Target, L-rhamnose mutarotase: MTNPMNPEHPTKQRVCFLLQVKPDRLHEYRRRHAAVWPDMIAALQRTGWHNYSLFLTPSGQLIGYLETNDFQLAQTRMRYEPINALWQSEMKDFFVQTTSKDPDQLMSPLDEVFHID

Starting design, a 77-residue minibinder: RKKYKLVETEQKATYKNSKGETKEATATIPYYVDEDGDDDDDVEVKLTEDPDGKKKVVIIKGDKSYSVSYEEFEAMQ

Modelled complex:
Amino acid sequence: MTNPMNPEHPTKQRVCFLLQVKPDRLHEYRRRHAAVWPDMIAALQRTGWHNYSLFLTPSGQLIGYLETNDFQLAQTRMRYEPINALWQSEMKDFFVQTTSKDPDQLMSPLDEVFHID
Amino acid sequence: RKKYKLVETEQKATYKNSKGETKEATATIPYYVDEDGDDDDDVEVKLTEDPDGKKKVVIIKGDKSYSVSYEEFEAMQ
């Protein structure tokens, strides 16, 4: 069945990604996300990050899930939000990745292999 | 002569951190601007990067987007 319930938005994209948080920084990472800046939340909402959840395993795997009309658009608009530049700068050192890229540049979508509404 | 010129724009934001301290951020963000000022209001042209660090241009119309490489975009204008 491929009959979407919203014909003006015939396809909503589900996005899932995986990042790795440094195991010795997990407690602080959780503390920071218990009180995400209101202006950062507003930026997520206005740039199209809907139903956005982050899940963290005991070993520091970070699973992100969101729904959006266009993930490239959502990411591109977020990169042009000044609050996001600051947020990414504060979050960068939590992640194992050693490149100079910000964490939100490493959100590669996983393949969706099953879905039910 | 190119239709879009890439300019850098300084952006400022303030926020309160988890300690309640007010902080300020400044970011310089490159923008494509229409040289003639006759830009279509429902079209945005943005410079960004793919995960490999290569520059790309994202063209946004309404709630949809598509991309071309930076080199291809510059050659086409």
């Amino acid at each position: 069945m491929t009959n979407p319930m919203n014909p003006e938005h015939p396809t909503k994209q589900r996005v899932c990604f995986l990042l790795q948080v440094k195991p010795d920084r997990l407690h602080e990472y959780r503390r920071r996300h218990a009180a995400v800046w209101p202006d950062m939340i507003a930026a997520l909402q206005r740039t199209g990050w809907h139903n956005y959840s982050l899940f963290l395993t005991p070993s520091g795997q970070l699973i992100g899930y969101l729904e959006t009309n266009d993930f490239q658009l959502a990411q591109t608009r977020m990169r042009y939000e000044p609050i996001n530049a600051l947020w990414q700068s504060e979050m960068k050192d939590f992640f194992v990745q050693t490149t100079s890229k910000d964490p939100d540049q490493l959100m590669s979508p996983l393949d969706e292999v099953f879905h039910i509404d | 002569r190119k239709k879009y010129k890439l300019v850098e724009t300084e952006q400022k934001a303030t926020y309160k951190n988890s300690k309640g301290e007010t902080k300020e951020a400044t970011a310089t963000i490159p923008y494509y601007v229409d040289e003639d000022g006759d830009d279509d209001d429902d079209v945005e042209v943005k410079l960004t990067e793919d995960p490999d660090g290569k520059k790309k241009v994202v063209i946004i119309k309404g709630d949809k987007s598509y991309s071309v490489s930076y080199e291809e975009f510059e050659a086409m204008q």

The site centres on a largely helical stretch of the target from Gln72 to Leu86, flanked by loop residues Trp37, Asp70 and Lys101. The binder lays its strands across this surface, with several residues gathered around target Tyr80. All structures and outcomes here are computed, and none is measured. Each trial mutates the binder and is compared with the reference, the best design so far.

Trial 1 makes p.Lys46Asp in strand 3, where lysine rests against target Thr76 and Tyr80. Predicted binding is weaker, and the variant cannot be placed reliably on the target. Aspartate probably lacks the length to cover these residues.

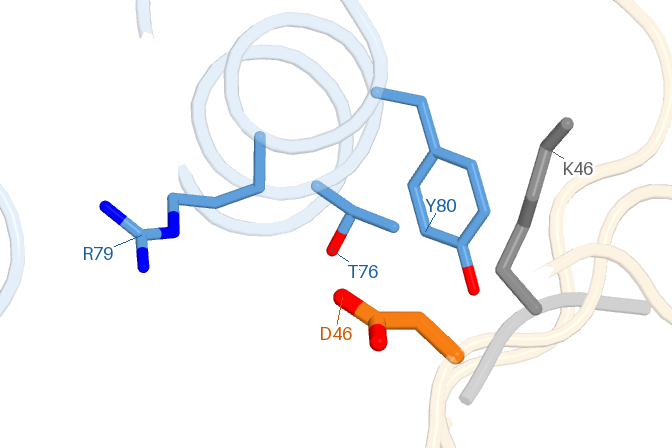
Mutation p.Lys46Asp is overlaid on the reference pose near target Thr76 and Tyr80, with the old side chain gray, the new one orange and the target's residues blue. Here and below, any dashes link polar atoms that lie close in one sampled model; some don't hold up in repeat predictions, and the text doesn't count them.

Trial 2 combines p.Asn17His, p.Lys56Glu and p.Ser65Tyr. Asn17 grazes target Trp37, Lys56 hydrogen-bonds to target Gln72, and Ser65 bonds to target Asp70 and Gln72. The variant underperforms in silico. Its pose is uncertain, and although disrupted hydrogen bonding is plausible, no single mutation can be blamed.

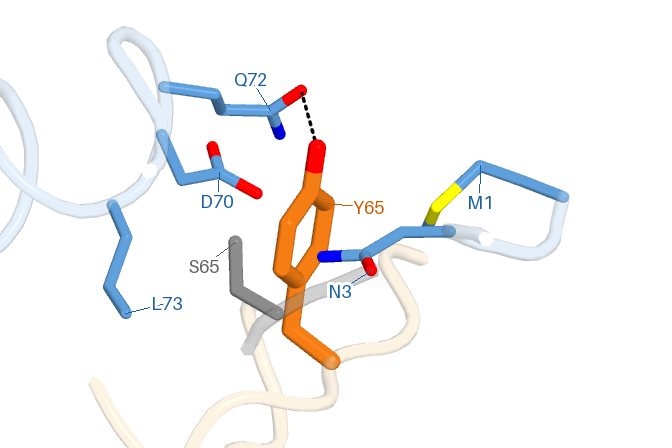
Mutation p.Ser65Tyr is shown with target Asp70, Gln72 and Leu73.

Trial 3 tests p.Lys64Thr, at a strand 5 position that only brushes target Asp70 and Leu73. Predicted binding is essentially unchanged. Threonine stays equally peripheral, and a new hydrogen bond from the binder's Gly62 backbone to target Arg77 brings no evident benefit.

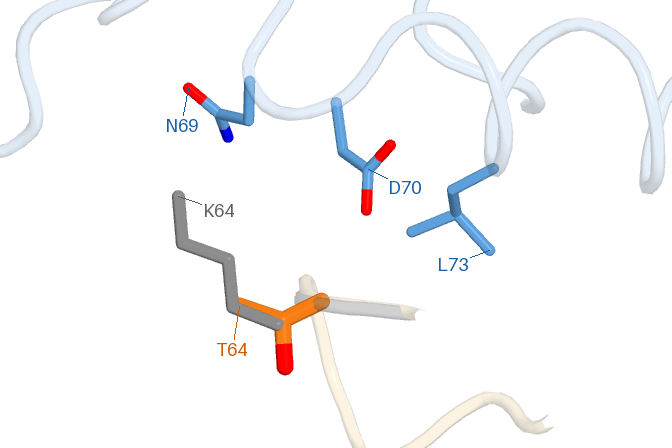
Mutation p.Lys64Thr appears beside target Asn69, Asp70 and Leu73.

In trial 4, p.Pro51Ser replaces a loop proline whose backbone hydrogen-bonds to target Lys101. The variant performs about as well as the reference in silico. Serine keeps the bond, as might be expected of a main-chain contact.

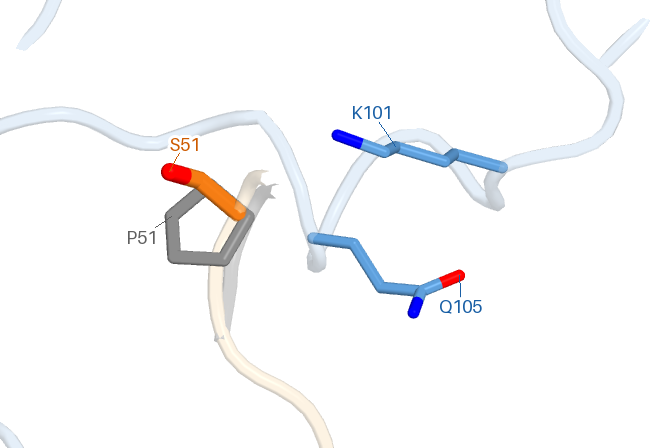
Mutation p.Pro51Ser is drawn with target Lys101 and Gln105.

Trial 5 brings together p.Pro30Val, p.Val58Gln and p.Ser65Thr. The Pro30 backbone bonds to target Tyr80, Val58 lies against target Gln72 and Thr76, and Ser65 bonds to target Asp70 and Gln72. Binding is predicted to be weaker. No dependable pose emerges, so the contacts cannot separate the three effects.

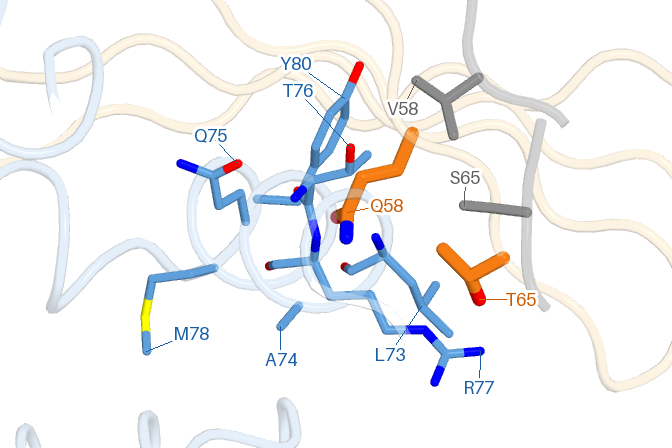
Mutations p.Ser65Thr and p.Val58Gln are overlaid on the reference pose near target Leu73, Thr76 and Arg77.

Trial 6 makes p.Pro30Tyr alone, at the strand 2 proline whose backbone bonds to target Tyr80. It underperforms in silico, leaving the binder's placement unresolved. Proline may hold the local backbone in a shape that suits this bond.

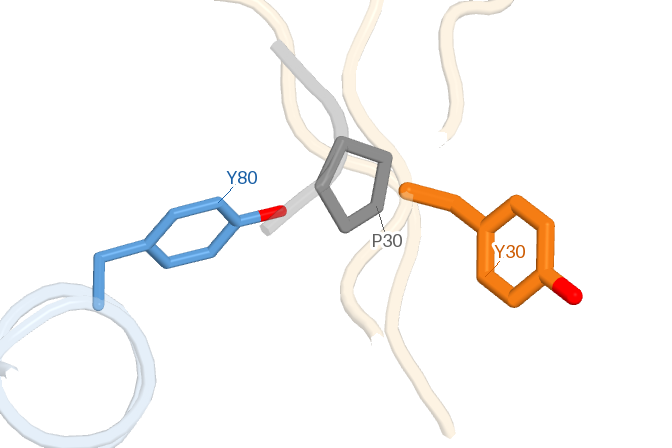
Mutation p.Pro30Tyr is shown beside target Tyr80.

Trial 7 introduces p.Gln11Lys in strand 1, where glutamine leans on target Pro82. Predicted binding stays level. Lysine keeps that contact, probably through its methylene groups, while binder Tyr15 loses target Ile83 and binder Ser65 loses its backbone bond to target Asp70.

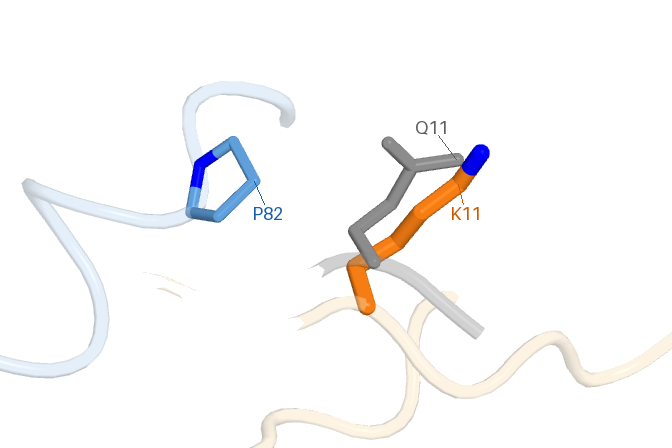
Mutation p.Gln11Lys appears with target Pro82.

Trial 8, still on the starting design, makes p.Ile29Arg at a strand 2 residue lying against target Tyr80. Predicted binding is stronger, and the variant becomes the reference. Arginine keeps the Tyr80 contact and adds a hydrogen bond to the backbone of target Arg79, while binder Ala25 gains target Pro82. The long side chain's reach to that backbone seems to outweigh bringing two positive charges together.

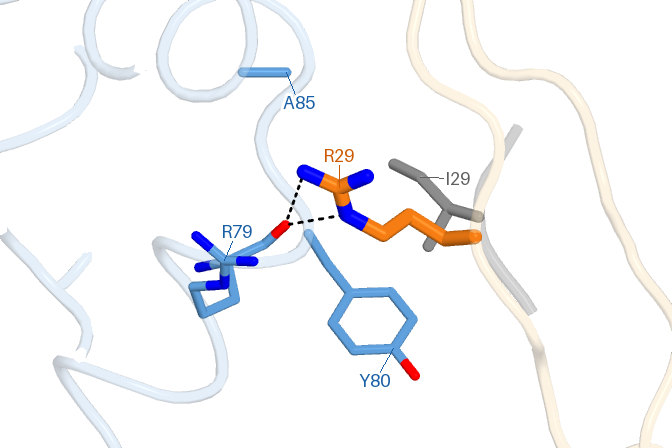
Mutation p.Ile29Arg is drawn with target Arg79, Tyr80 and Ala85.

Trial 9 tests p.Gln11Tyr at the glutamine touching target Pro82. The variant underperforms in silico. Tyrosine reaches both Tyr80 and Pro82 of the target, but binder Ala25 loses Pro82 and binder Glu49 loses a salt bridge to target Lys101. The bulky ring may gain its contact by shifting the rest of the binder.

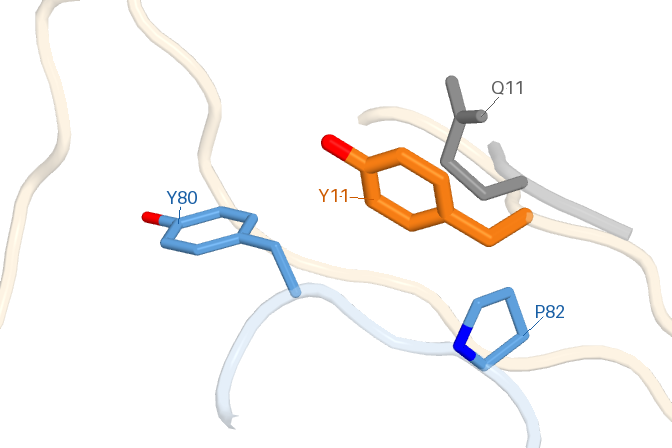
Mutation p.Gln11Tyr is shown with target Tyr80 and Pro82.

In trial 10, p.Arg29Tyr replaces the arginine that touches target Tyr80 and bonds to the target's Arg79 backbone. Predicted binding is about the same, so arginine stays. Tyrosine contacts target Tyr80 and Pro82 and bonds to the backbone of target Glu81. Both side chains pair packing with a hydrogen bond to the backbone, which may explain the tie.

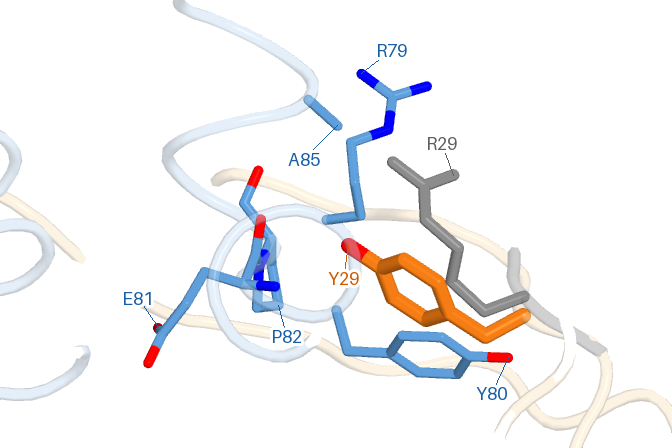
Mutation p.Arg29Tyr appears among target Arg79, Tyr80, Glu81 and Pro82.

Trial 11 makes p.Thr48Ile in strand 3, where threonine scarcely reaches target Thr76. Predicted binding is much stronger, and the mutation joins Arg29 in the reference. Isoleucine settles against target Thr76, Arg79 and Tyr80. It likely fills an underused space lined by the nonpolar parts of those side chains.

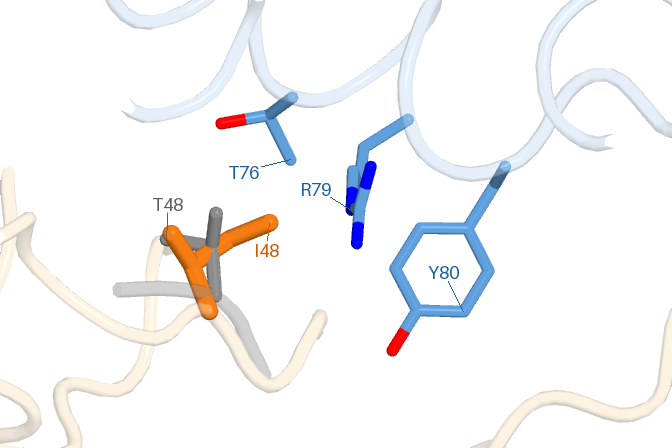
Mutation p.Thr48Ile is drawn with target Thr76, Arg79 and Tyr80.

Trial 12 combines p.Lys12Thr, p.Tyr15Ala and p.Arg29Tyr. Lys12 grazes target Pro82, Tyr15 covers target Trp37, Asp39, Ile83 and Leu86, and Arg29 engages target Arg79 and Tyr80. The variant underperforms in silico by a wide margin. Thr12 remains marginal, Ala15 keeps only target Trp37, and Tyr29 touches target Tyr80 without a hydrogen bond. Losing the ring at position 15 is a plausible cause, though this trial does not isolate it.

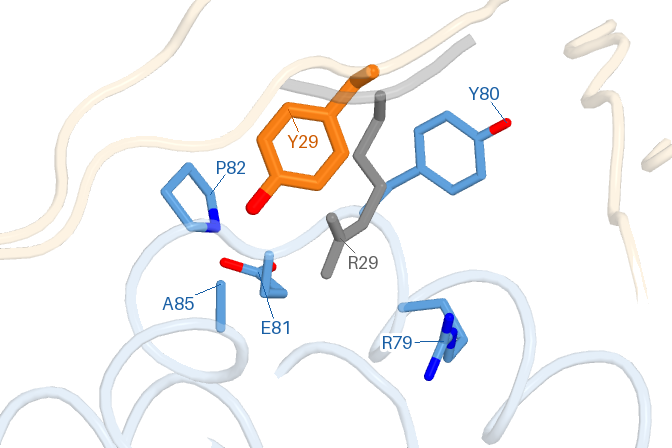
Mutation p.Arg29Tyr is shown with target Arg79, Tyr80, Pro82 and Ala85.

Trial 13 applies p.Lys46Asn to the lysine lying across target Thr76 and Tyr80. Weaker binding is predicted. Asparagine still touches both, but distant contacts shift, and binder Tyr15 loses target Leu86. Together with the aspartate result, this suggests that lysine's length or positive charge helps seat the binder.

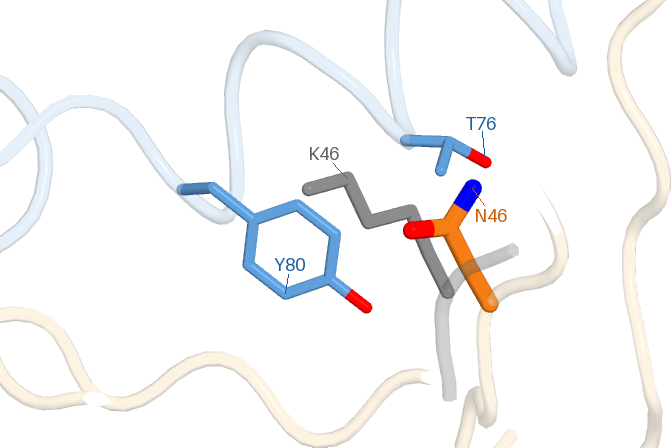
Mutation p.Lys46Asn appears beside target Thr76 and Tyr80.

Trial 14 makes p.Tyr66Arg in strand 5, where tyrosine only skims target Gln72. It underperforms in silico. Arginine is just as peripheral, while binder Ile48 loses target Arg79 and binder Glu49 loses its salt bridge to target Lys101, so the effect is probably indirect.

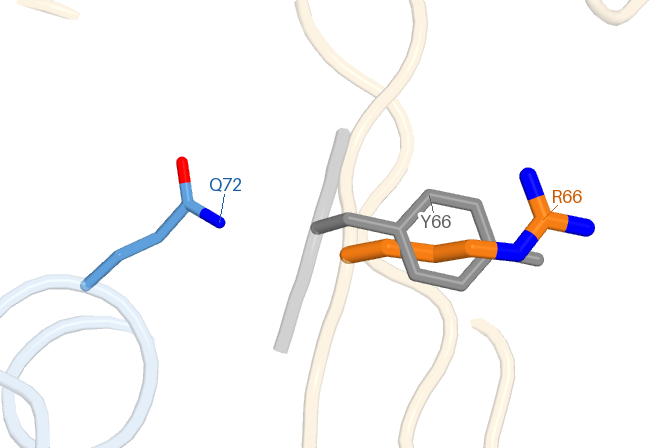
Mutation p.Tyr66Arg is drawn with target Gln72.

In trial 15, p.Tyr15Phe removes the hydroxyl from the strand 1 ring that covers target Trp37, Asp39, Ile83 and Leu86. Predicted binding hardly moves, and the reference keeps tyrosine. Phenylalanine retains the same partners, suggesting that the hydroxyl is dispensable on this mostly hydrophobic patch.

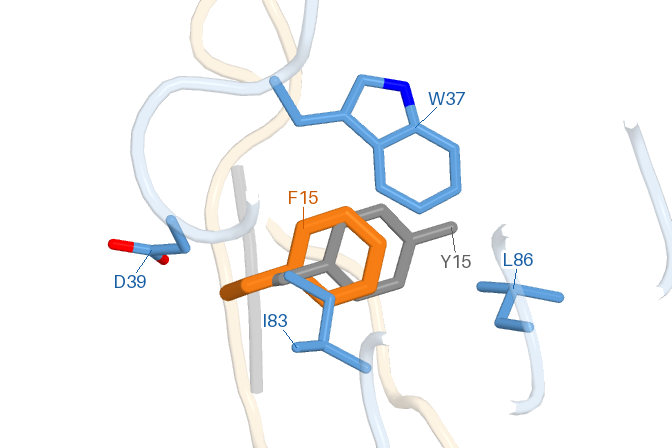
Mutation p.Tyr15Phe is shown with target Trp37, Asp39, Ile83 and Leu86.

Trial 16 tests p.Tyr15Leu, replacing the same ring over the same target patch. Predicted binding is far weaker. Leucine still reaches the tyrosine's partners, and binder Ala27 loses target Pro82, which hardly accounts for so large a drop. A broad, flat aromatic face probably fits here more closely than a branched chain.

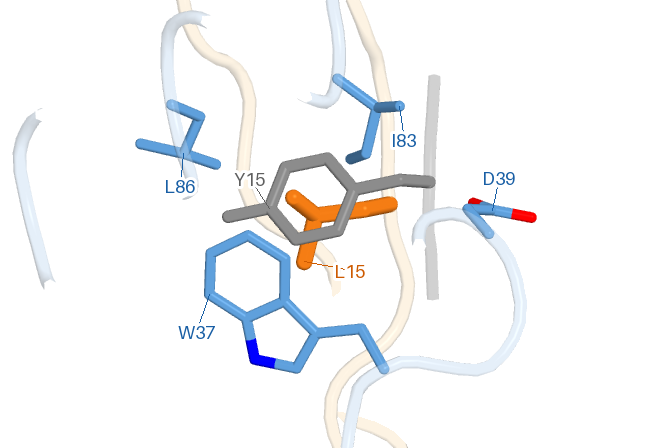
Mutation p.Tyr15Leu appears with target Trp37, Asp39, Ile83 and Leu86.

Trial 17 combines p.Gln11Ile, p.Gly62Asn and p.Tyr66Arg. Gln11 rests on target Pro82, Gly62 brushes target Leu73 and Arg77 from a loop, and Tyr66 skims target Gln72. The variant outperforms the reference in silico, and all three mutations are carried forward. Ile11 only grazes target Pro82 and Ala85, Asn62 has no lasting contact, and Arg66 stays peripheral.

Elsewhere, binder Arg29 gains packing against target Arg79 and a salt bridge to target Asp102, and binder Pro51 meets target Ser108, although binder Tyr15 loses target Asp39 and Ile83. A subtle reseating may explain the gain. No one mutation can take the credit, and p.Tyr66Arg alone is unfavorable in trial 14.

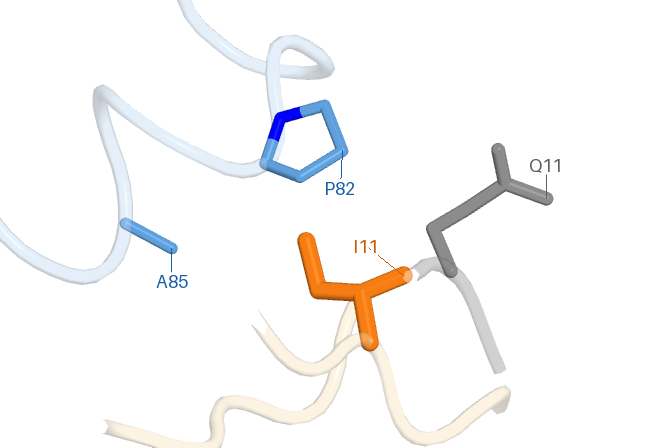
Mutation p.Gln11Ile is drawn with target Pro82 and Ala85.

Trial 18 makes p.Ser65Lys in strand 5, where serine hydrogen-bonds to target Asp70 and Gln72 and touches target Leu73. Much weaker binding is predicted, and the mutation is dropped. The variant has no reliable pose. Lysine is probably too long to reproduce serine's close-range bonds, even with an aspartate nearby.

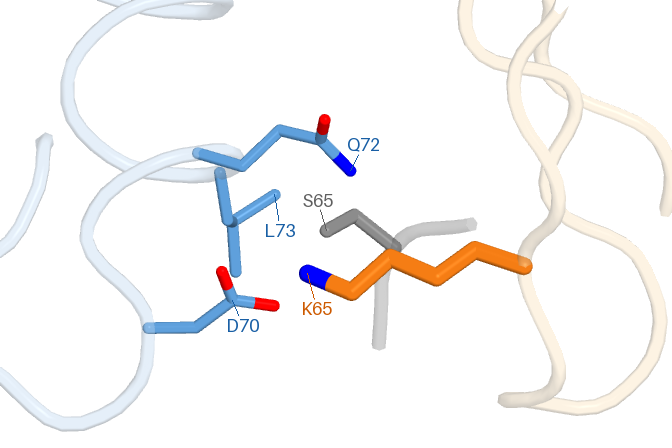
Mutation p.Ser65Lys is overlaid on the reference pose near target Asp70, Gln72 and Leu73.

The best design comes from trial 17 and carries p.Gln11Ile, p.Ile29Arg, p.Thr48Ile, p.Gly62Asn and p.Tyr66Arg. Its predicted binding is far stronger than the starting design's, and its interface is modelled with confidence.

Final sequence: RKKYKLVETEIKATYKNSKGETKEATATRPYYVDEDGDDDDDVEVKLIEDPDGKKKVVIIKNDKSRSVSYEEFEAMQ

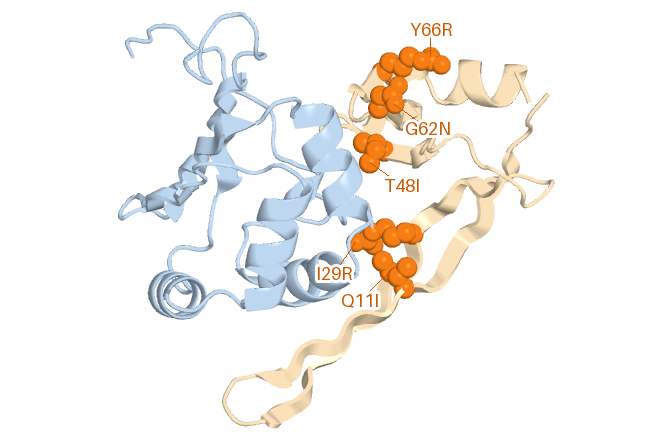
The final complex shows the target in pale blue, the binder in pale orange and the side chains that differ from the start as orange spheres.

The predictions favor a binder that covers target Thr76, Arg79 and Tyr80 with a hydrophobic isoleucine at position 48, a long lysine at 46, and a residue at 29 that both packs and hydrogen-bonds to the target backbone, such as arginine. On one flank, they favor an aromatic ring at binder position 15 against target Trp37 and Leu86. On the other, they favor keeping the binder's small, polar Ser65 beside target Asp70 and Gln72.

On the binder, the predictions argue against shortening Lys46, removing the ring at 15, enlarging Ser65, replacing Pro30 or putting tyrosine at 11. Binder positions 51 and 64 tolerate the substitutions tried, without predicted gain.